The target is a type II toxin-antitoxin system RelE family toxin from Nocardia: MKYRFEWDPAARRELRAIALADARRILLAITALGEDPYAPELDVRKLTGADELYRLLVGRFRVIYRVDNGILVILVVAVGWRRDIYRGL

The starting binder was a nanobody (VHH): EVQLVESGGGTVQPGGSLRLSCEVSGTDFDVDIMGWDRQAPGKQRELVATIRDGTPAAYADSVKGRFAISRDKDKNTVYLEMNNLKPEDTAVYYCDVFVWDDDDNWISVSWGQGTQVTVSS

Structure prediction before any mutation:
């Protein structure tokens, strides 16, 4: 089952500010998430206290996203280095 | 549909040069990130070089100073100039591209089928 992606404009800007090699690695991991968000090799965790927010780890970077299983969409909400993204939550 | 056509691989002696090219077609959307990965037998796929408009190209440490990535926007083609090739550069080289779909505000990745580069001693 393949999910479609939407990107919050802020998340798109955050990705563009990340060094190119890391941004590419993050995008590859997000693509894998869309093919199977429950694949055992993905480092995914539901975030406590925030409805329907999930976190994907990619090295020292975090991807924050929501999943809408009714329309098979993953909304990428934030992308950033672990330290900075947790400060903003 | 996005299509990638890779060419330029082959067999060379150590110290030789090759130029890989990858022509991207089949998309009306903005091509954002282009690059080359490689996979040697029994090893994991690794980034070789990647490029995006407005930022310096990035390279794996093992190829810095020997390889140069470039892009021709008019032809929608990415190139990898490989100089001073070594036996450890032997691998299948894959082109990849990331395309933003502005209509649906999402990004997709496409890969080529790969082109073999062999550096035989």
């Amino acid at each position: 089952m393949k999910y479609r992606f939407e990107w919050d404009p802020a998340a798109r800007r955050e990705l563009r500010a990340i060094a190119l090699a890391d941004a590419r690695r993050i995008l590859l991991a997000i693509t894998a998430l869309g093919e199977d968000p429950y694949a055992p090799e993905l480092d995914v965790r539901k975030l406590t206290g925030a409805d329907e927010l999930y976190r994907l780890l990619v090295g020292r970077f975090r991807v924050i996203y929501r999943v809408d299983n009714g329309i098979l969409v993953i909304l990428v909400v934030a992308v950033g280095w672990r330290r900075d993204i947790y400060r903003g939550l | 549909e996005v299509q990638l056509v890779e060419s330029g691989g082959g067999t060379v002696q150590p110290g030789g040069s090759l130029r890989l090219s990858c022509e991207v077609s089949g998309t009306d959307f903005d091509v954002d990130i282009m690059g080359w990965d490689r996979q040697a037998p029994g090893k994991q796929r690794e980034l070789v070089a990647t490029i995006r408009d407005g930022t310096p190209a990035a390279y794996a440490d093992s190829v810095k100073g020997r390889f140069a990535i470039s892009r021709d926007k008019d032809k929608n083609t990415v190139y990898l100039e490989m100089n001073n090739l070594k036996p450890e550069d032997t691998a299948v080289y894959y082109c990849d591209v990331f395309v933003w779909d502005d209509d649906d505000n999402w990004i997709s990745v496409s890969w080529g089928q790969g082109t073999q580069v062999t550096v035989s001693s």

The site on the toxin comprised a short strand (F5, E6, W7), the loop residue D8 and a helical stretch from P9 to T31, where arginines sat among leucines. Numbering is sequential along each chain, with no antibody scheme applied. All structures and rankings here were computed, and none was measured.

The first candidate changed the binder's CDR3 loop, with F to N at position 98, D to Y at 104 and V to A at 109. It ranked worse than the start. Neither design could be placed reliably on the toxin, so contacts could not explain the difference.

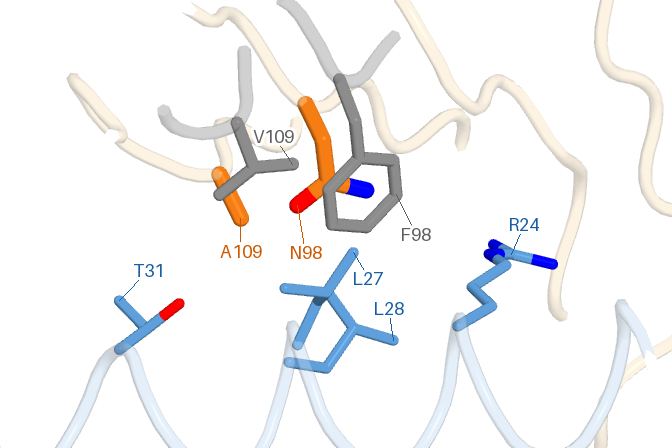
F to N at 98 and V to A at 109 with target R24, L27, L28 and T31, showing old side chains in gray, new ones in orange and target residues in blue. These views use one predicted model apiece and draw its polar contacts as dashes; the description keeps to bonds found in a majority of the models.

Replacing R with D at position 52, in CDR2, also ranked worse. This reversed a charge, but the binding geometry remained too uncertain to suggest a cause.

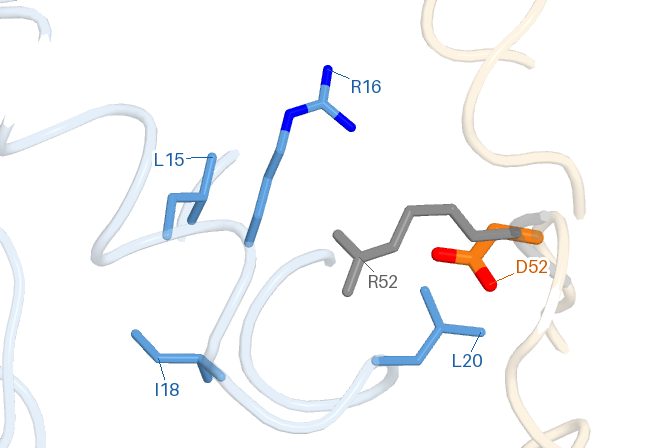
R to D at 52, with target L15, R16, I18 and L20.

Next came D to L at position 96, F to S at 98 and I to E at 107, all in CDR3. The ranking worsened, again without a dependable pose to interpret.

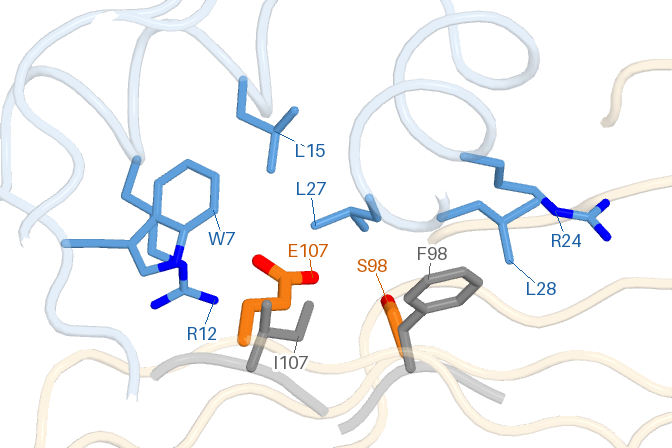
I to E at 107 and F to S at 98, with target W7, R12, L15, R24, L27 and L28.

I to Y at position 107 ranked better and was carried forward. The nanobody now had a credible pose, with Y107 resting against target W7, L15 and L27. A broad aromatic ring probably covered this hydrophobic patch better than the smaller, branched isoleucine.

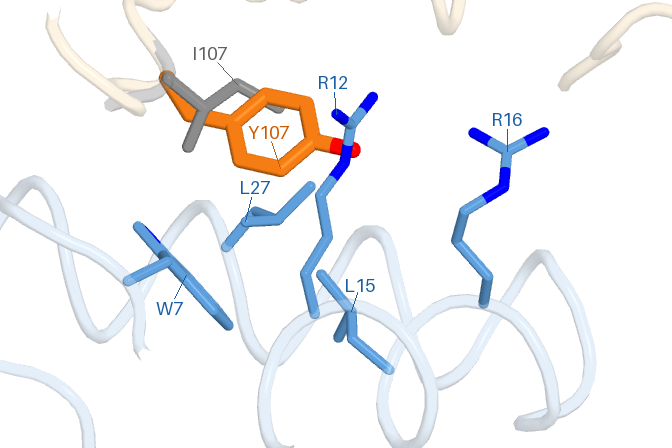
I to Y at 107, with target W7, R12, L15, R16 and L27.

On that background, D to W at position 32, in CDR1, ranked worse. D32 had formed a salt bridge with target R16, and with tryptophan the pose became uncertain. Lost charge pairing, added bulk or both could have been responsible.

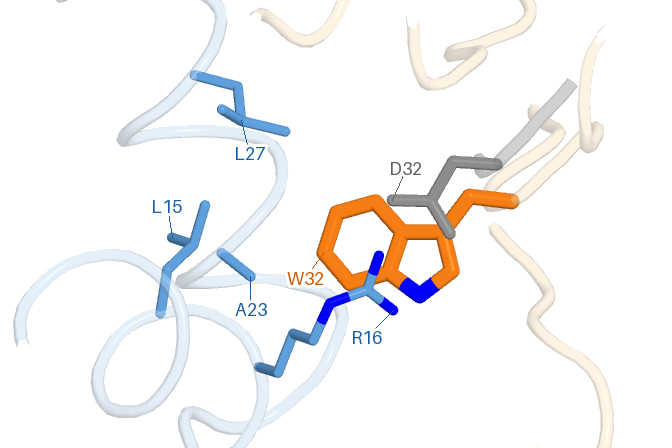
D to W at 32, with target L15, R16, A23 and L27.

A candidate combining I to L at position 51, T to F at 55 and N to Y at 105 ranked worse. In CDR2, I51 and T55 had only grazed target L20, while N105 had shared a backbone hydrogen bond with target W7. No reliable pose survived, and no single replacement could be blamed.

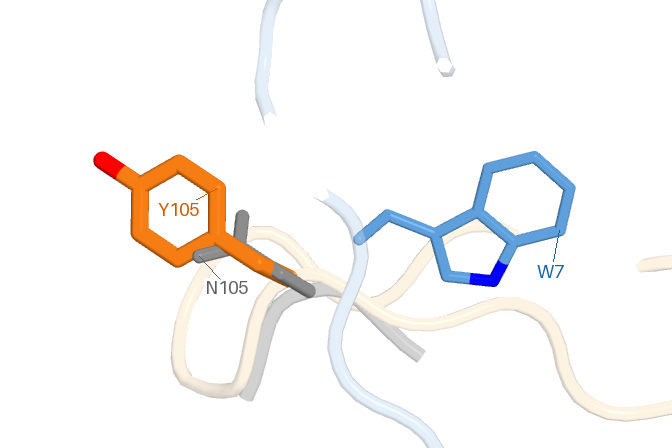
N to Y at 105, with target W7.

Y to F at position 107 ranked about the same, so tyrosine stayed. Phenylalanine kept the packing against target W7 and L27 and met target I30 in place of L15. This suggested that the ring mattered more than the hydroxyl at this stage.

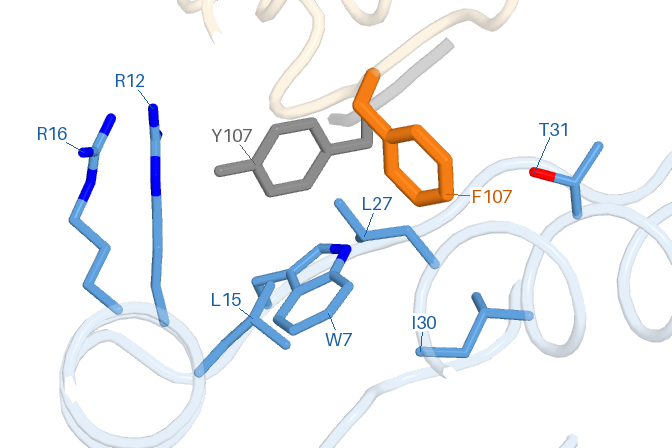
Y to F at 107, with target W7, L15, L27, I30 and nearby residues.

With D to E at position 30, P to V at 56 and W to S at 106, the candidate ranked far better and became the best design so far. Binder D30 had lacked a steady partner, whereas the longer E30 formed salt bridges with target R12 and R16. W106 had lain against target R4 and F5, and the small S106 still touched F5 while hydrogen bonding to its backbone. Position 56 stayed at the fringe of target L20.

Elsewhere, binder Y107 gained a hydrogen bond to target R12, and binder D104 lost its salt bridge with target R4. The new polar contacts plausibly drove the gain, though no replacement was tested alone.

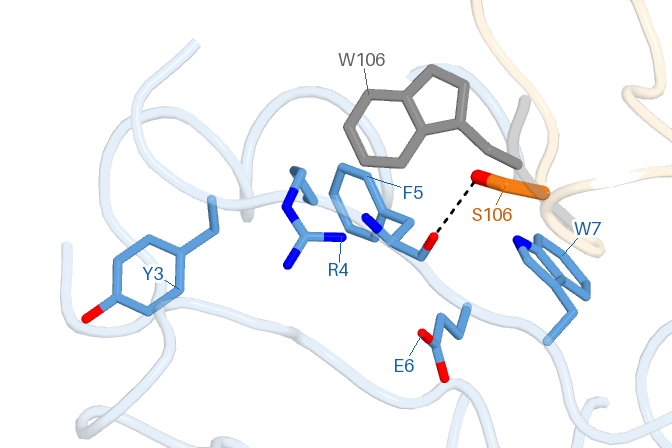
W to S at 106, with target Y3 through W7.

T to M at position 50, I to V at 51 and Y to T at 107 together ranked far worse. T50 had packed against target L20 and R24, I51 had been marginal, and Y107 had covered target W7, R12, L15 and L27. Removing the ring was a likely reason the pose became unreliable, though the other replacements may have contributed.

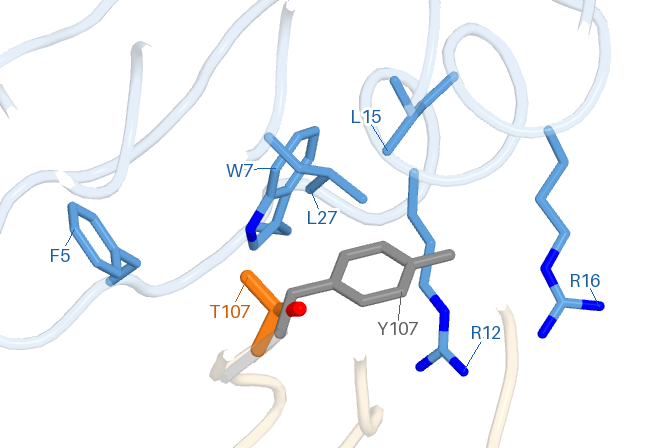
Y to T at 107, with target F5, W7, R12, L15, R16 and L27.

Y to D at position 107 ranked far worse on its own. No convincing pose remained. Even with target R12 nearby, a short, charged side chain was presumably a poor substitute for a ring lying against tryptophan and leucines.

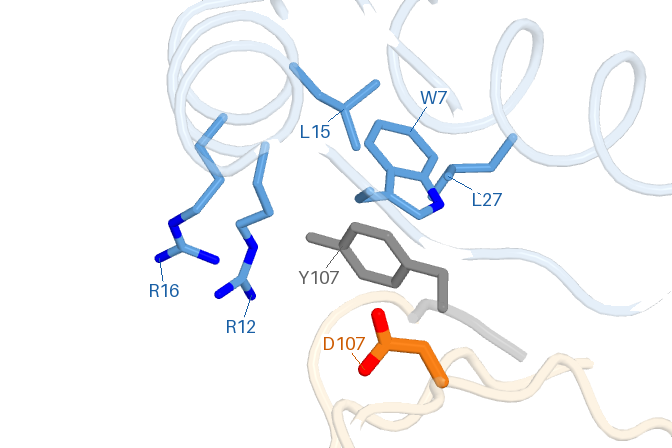
Y to D at 107, laid onto the earlier design's pose, with target W7, R12, L15, R16 and L27.

Another candidate carried T to I at position 50, A to G at 58 and F to L at 98, and it ranked far worse. F98 had rested on target R24, L27 and L28, and T50 on target L20 and R24, while A58 had hardly reached target A21. The pose became uncertain, perhaps because packing around R24 was disturbed.

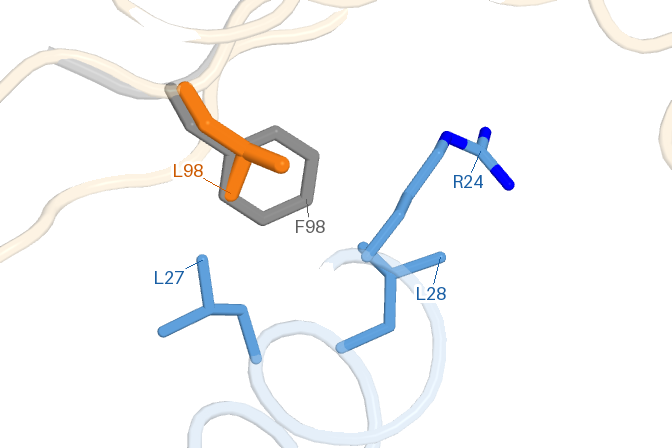
F to L at 98, with target R24, L27 and L28.

E to D at position 30, S to E at 106 and Y to K at 107 gave a far worse ranking. These shortened the acid that had reached target R12 and R16, put a charge beside target F5 and took the ring off target W7. Any of them might explain why the binder could no longer be placed reliably.

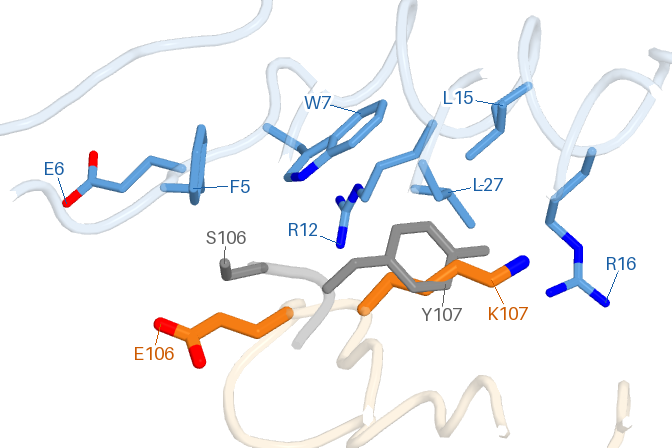
Y to K at 107 and S to E at 106, with target F5, W7, R12, L15, L27 and neighbors.

The combination of I to G at position 33, D to Q at 96 and F to Y at 98 ranked far worse. Glycine gave up most of I33's contact with target L20, and neutral Q96 lost the salt bridge to target R24. Y98 touched target L20 in place of L28. Binder T50 also came off R24, and S106 lost its bond to the target F5 backbone. A new hydrogen bond from binder R52 to the backbone of target I18 evidently did not compensate.

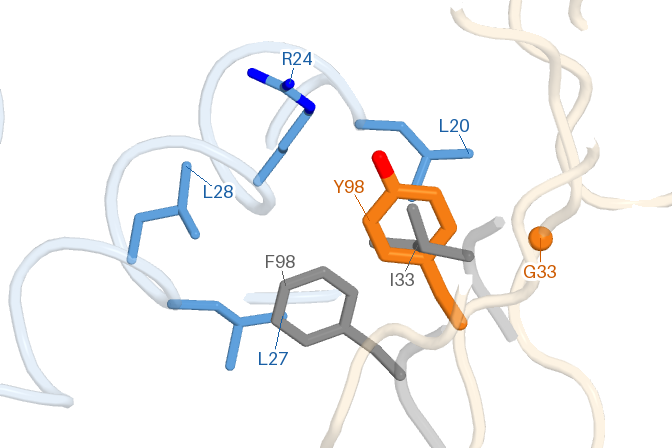
F to Y at 98 and I to G at 33, with target L20, R24, L27 and L28.

F to Y at position 98, Y to H at 107 and V to T at 109 likewise ranked far worse. Y98 kept only target L27, and H107 left target R12 and L15. New polar contacts appeared, from H107 to target W7, T109 to target T31, and D102 and N105 to target R12. However, binder E30 lost its salt bridge to R12, D32 its bridge to target R16, and S106 its bond to target F5. The gains apparently could not replace the lost packing and pairing.

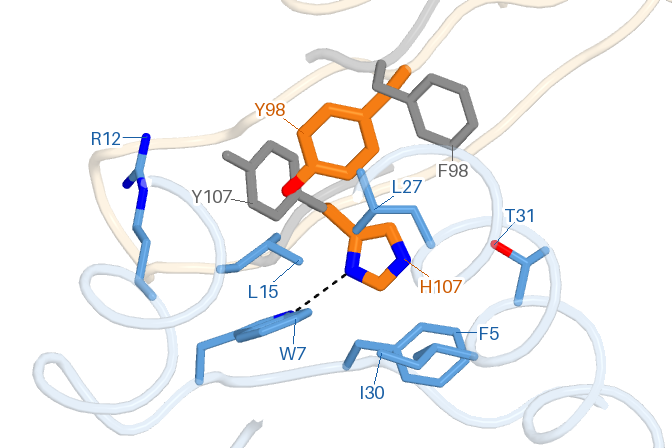
Y to H at 107 and F to Y at 98, with target F5, W7, R12, L15, L27, I30 and T31.

T to D at position 50 ranked worse. D50 still lay against target L20 and R24 and even added a salt bridge to R24, so the contacts did not explain the result. One possibility is that partly burying a charge beside leucine cost more than the bridge returned.

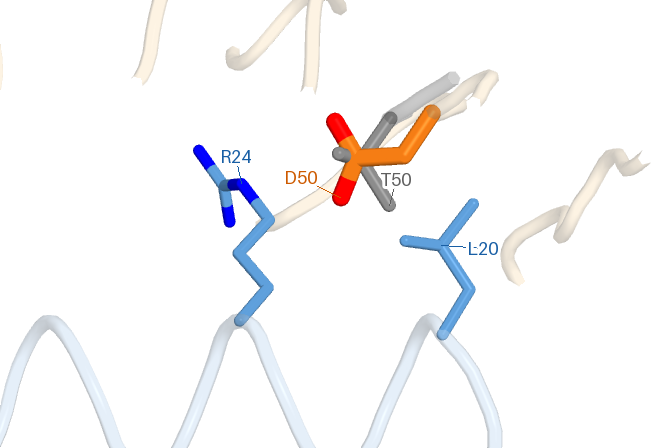
T to D at 50, with target L20 and R24.

After D to R at position 32, V to L at 56 and N to R at 105, the ranking was far worse. R105 gained a salt bridge with target E6, and L56 stayed peripheral. Binder R32, though, put a positive charge near target R12 and R16 where an acid had paired with R16, and binder E30 and Y107 lost their polar bonds to R12. Repulsion seemed the likeliest cause.

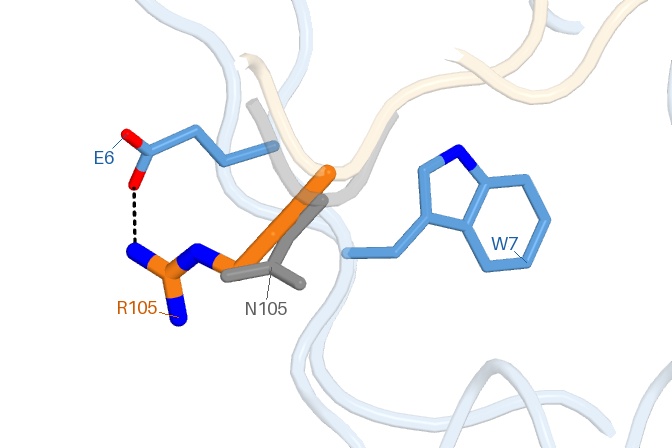
N to R at 105, with target E6 and W7.

V to P at position 56, D to H at 104 and N to R at 105 ranked better, and all were kept, restoring the original proline. Positions 56 and 104 made only glancing contact before and after. R105 retained the backbone pairing with target W7, added a further hydrogen bond to that backbone and formed a salt bridge with target E6. Binder D32 also gained a bridge to target R12, and R52 settled against target R16. The contacts pointed to R105 as the useful replacement, although it was not isolated.

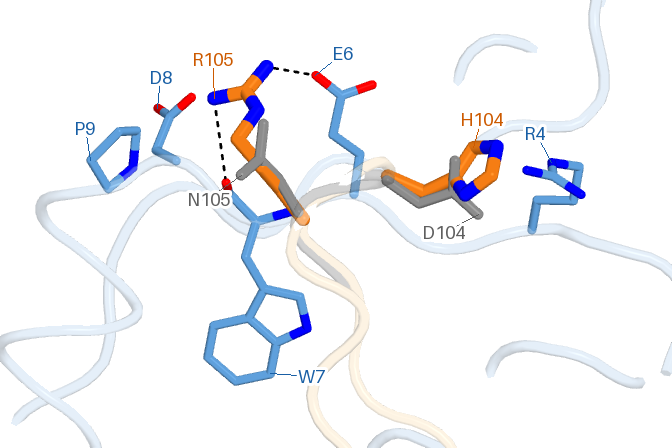
N to R at 105 and D to H at 104, with target R4, E6, W7, D8 and P9.

A candidate with R to P at position 52, T to R at 55 and R to M at 105 ranked far worse. M105 kept only the backbone pairing with target W7, and P52 touched target L20 but no longer R16. Relieving the like-charge contact at 52 and bonding R55 to the backbone of target R16 and I18 seemingly did not offset those losses.

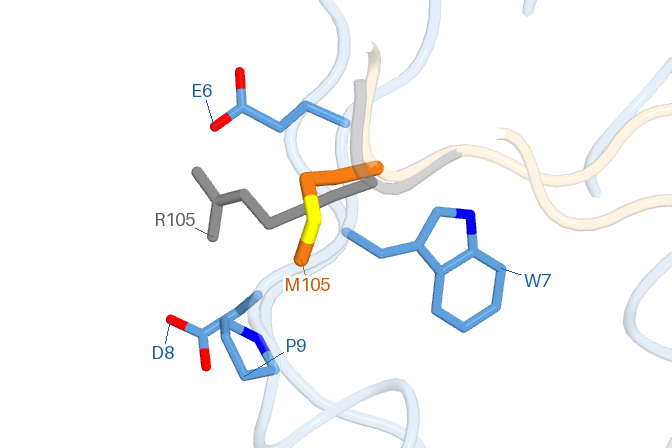
R to M at 105, with target E6, W7, D8 and P9.

I to S at position 33, I to M at 51 and S to Q at 106 ranked worse. S33 only brushed target L20, where isoleucine had packed, and position 51 remained marginal. Q106 lay against target R4 and F5 without serine's hydrogen bond, while target R16 lost its bridge to binder E30 and its packing with R52. Several small losses may have added up.

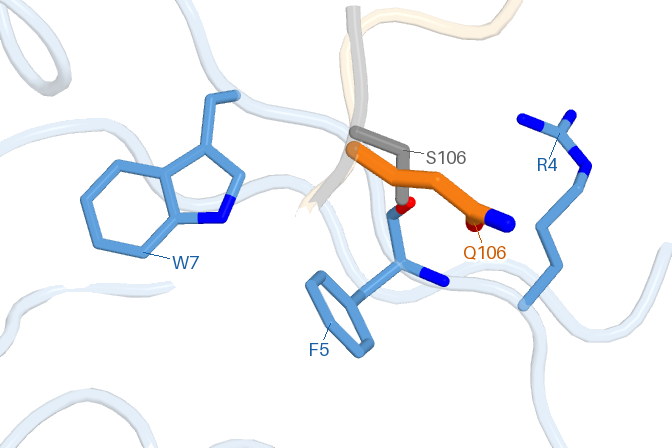
S to Q at 106, with target R4, F5 and W7.

The best design overall carried D to E at position 30, D to H at 104, N to R at 105, W to S at 106 and I to Y at 107. It ranked far better than the start, with moderate confidence in its predicted interface.

Its sequence was: EVQLVESGGGTVQPGGSLRLSCEVSGTDFEVDIMGWDRQAPGKQRELVATIRDGTPAAYADSVKGRFAISRDKDKNTVYLEMNNLKPEDTAVYYCDVFVWDDDHRSYSVSWGQGTQVTVSS

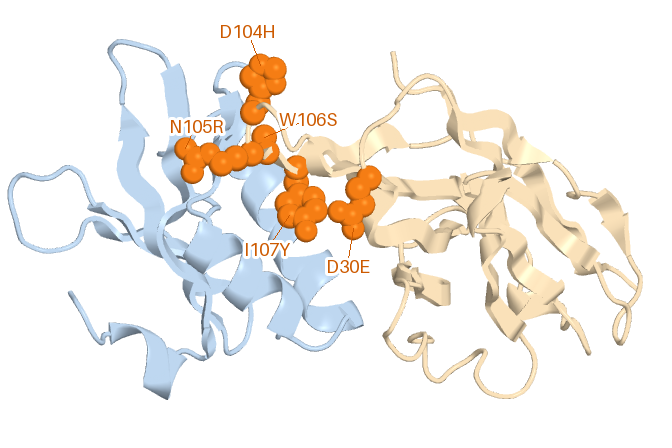
The whole final complex, with the target in pale blue, the binder in pale orange and side chains that differ from the start as orange spheres.

For this toxin, the predictions favored tyrosine or phenylalanine at binder position 107, over the patch around target W7 and L27, and this was the preference best supported by single replacements. They also favored acids at 30 and 32 facing target R12 and R16, along with arginine at 105 and a small hydrogen-bonding serine at 106 beside the target strand. Binder I33, T50, F98 and framework L47 and W111 supplied packing across target L20, R24, L27 and L28, while W100 lay on target W7 and R12. Binder D37 and D96 paired with R24.

The predictions disfavored an acid at 50 or 107 and tryptophan at 32. On the less certain evidence of combined replacements, they also argued against a positive charge at 32, a smaller side chain at 33, other polar residues at 107, and giving up D96, F98 or R105.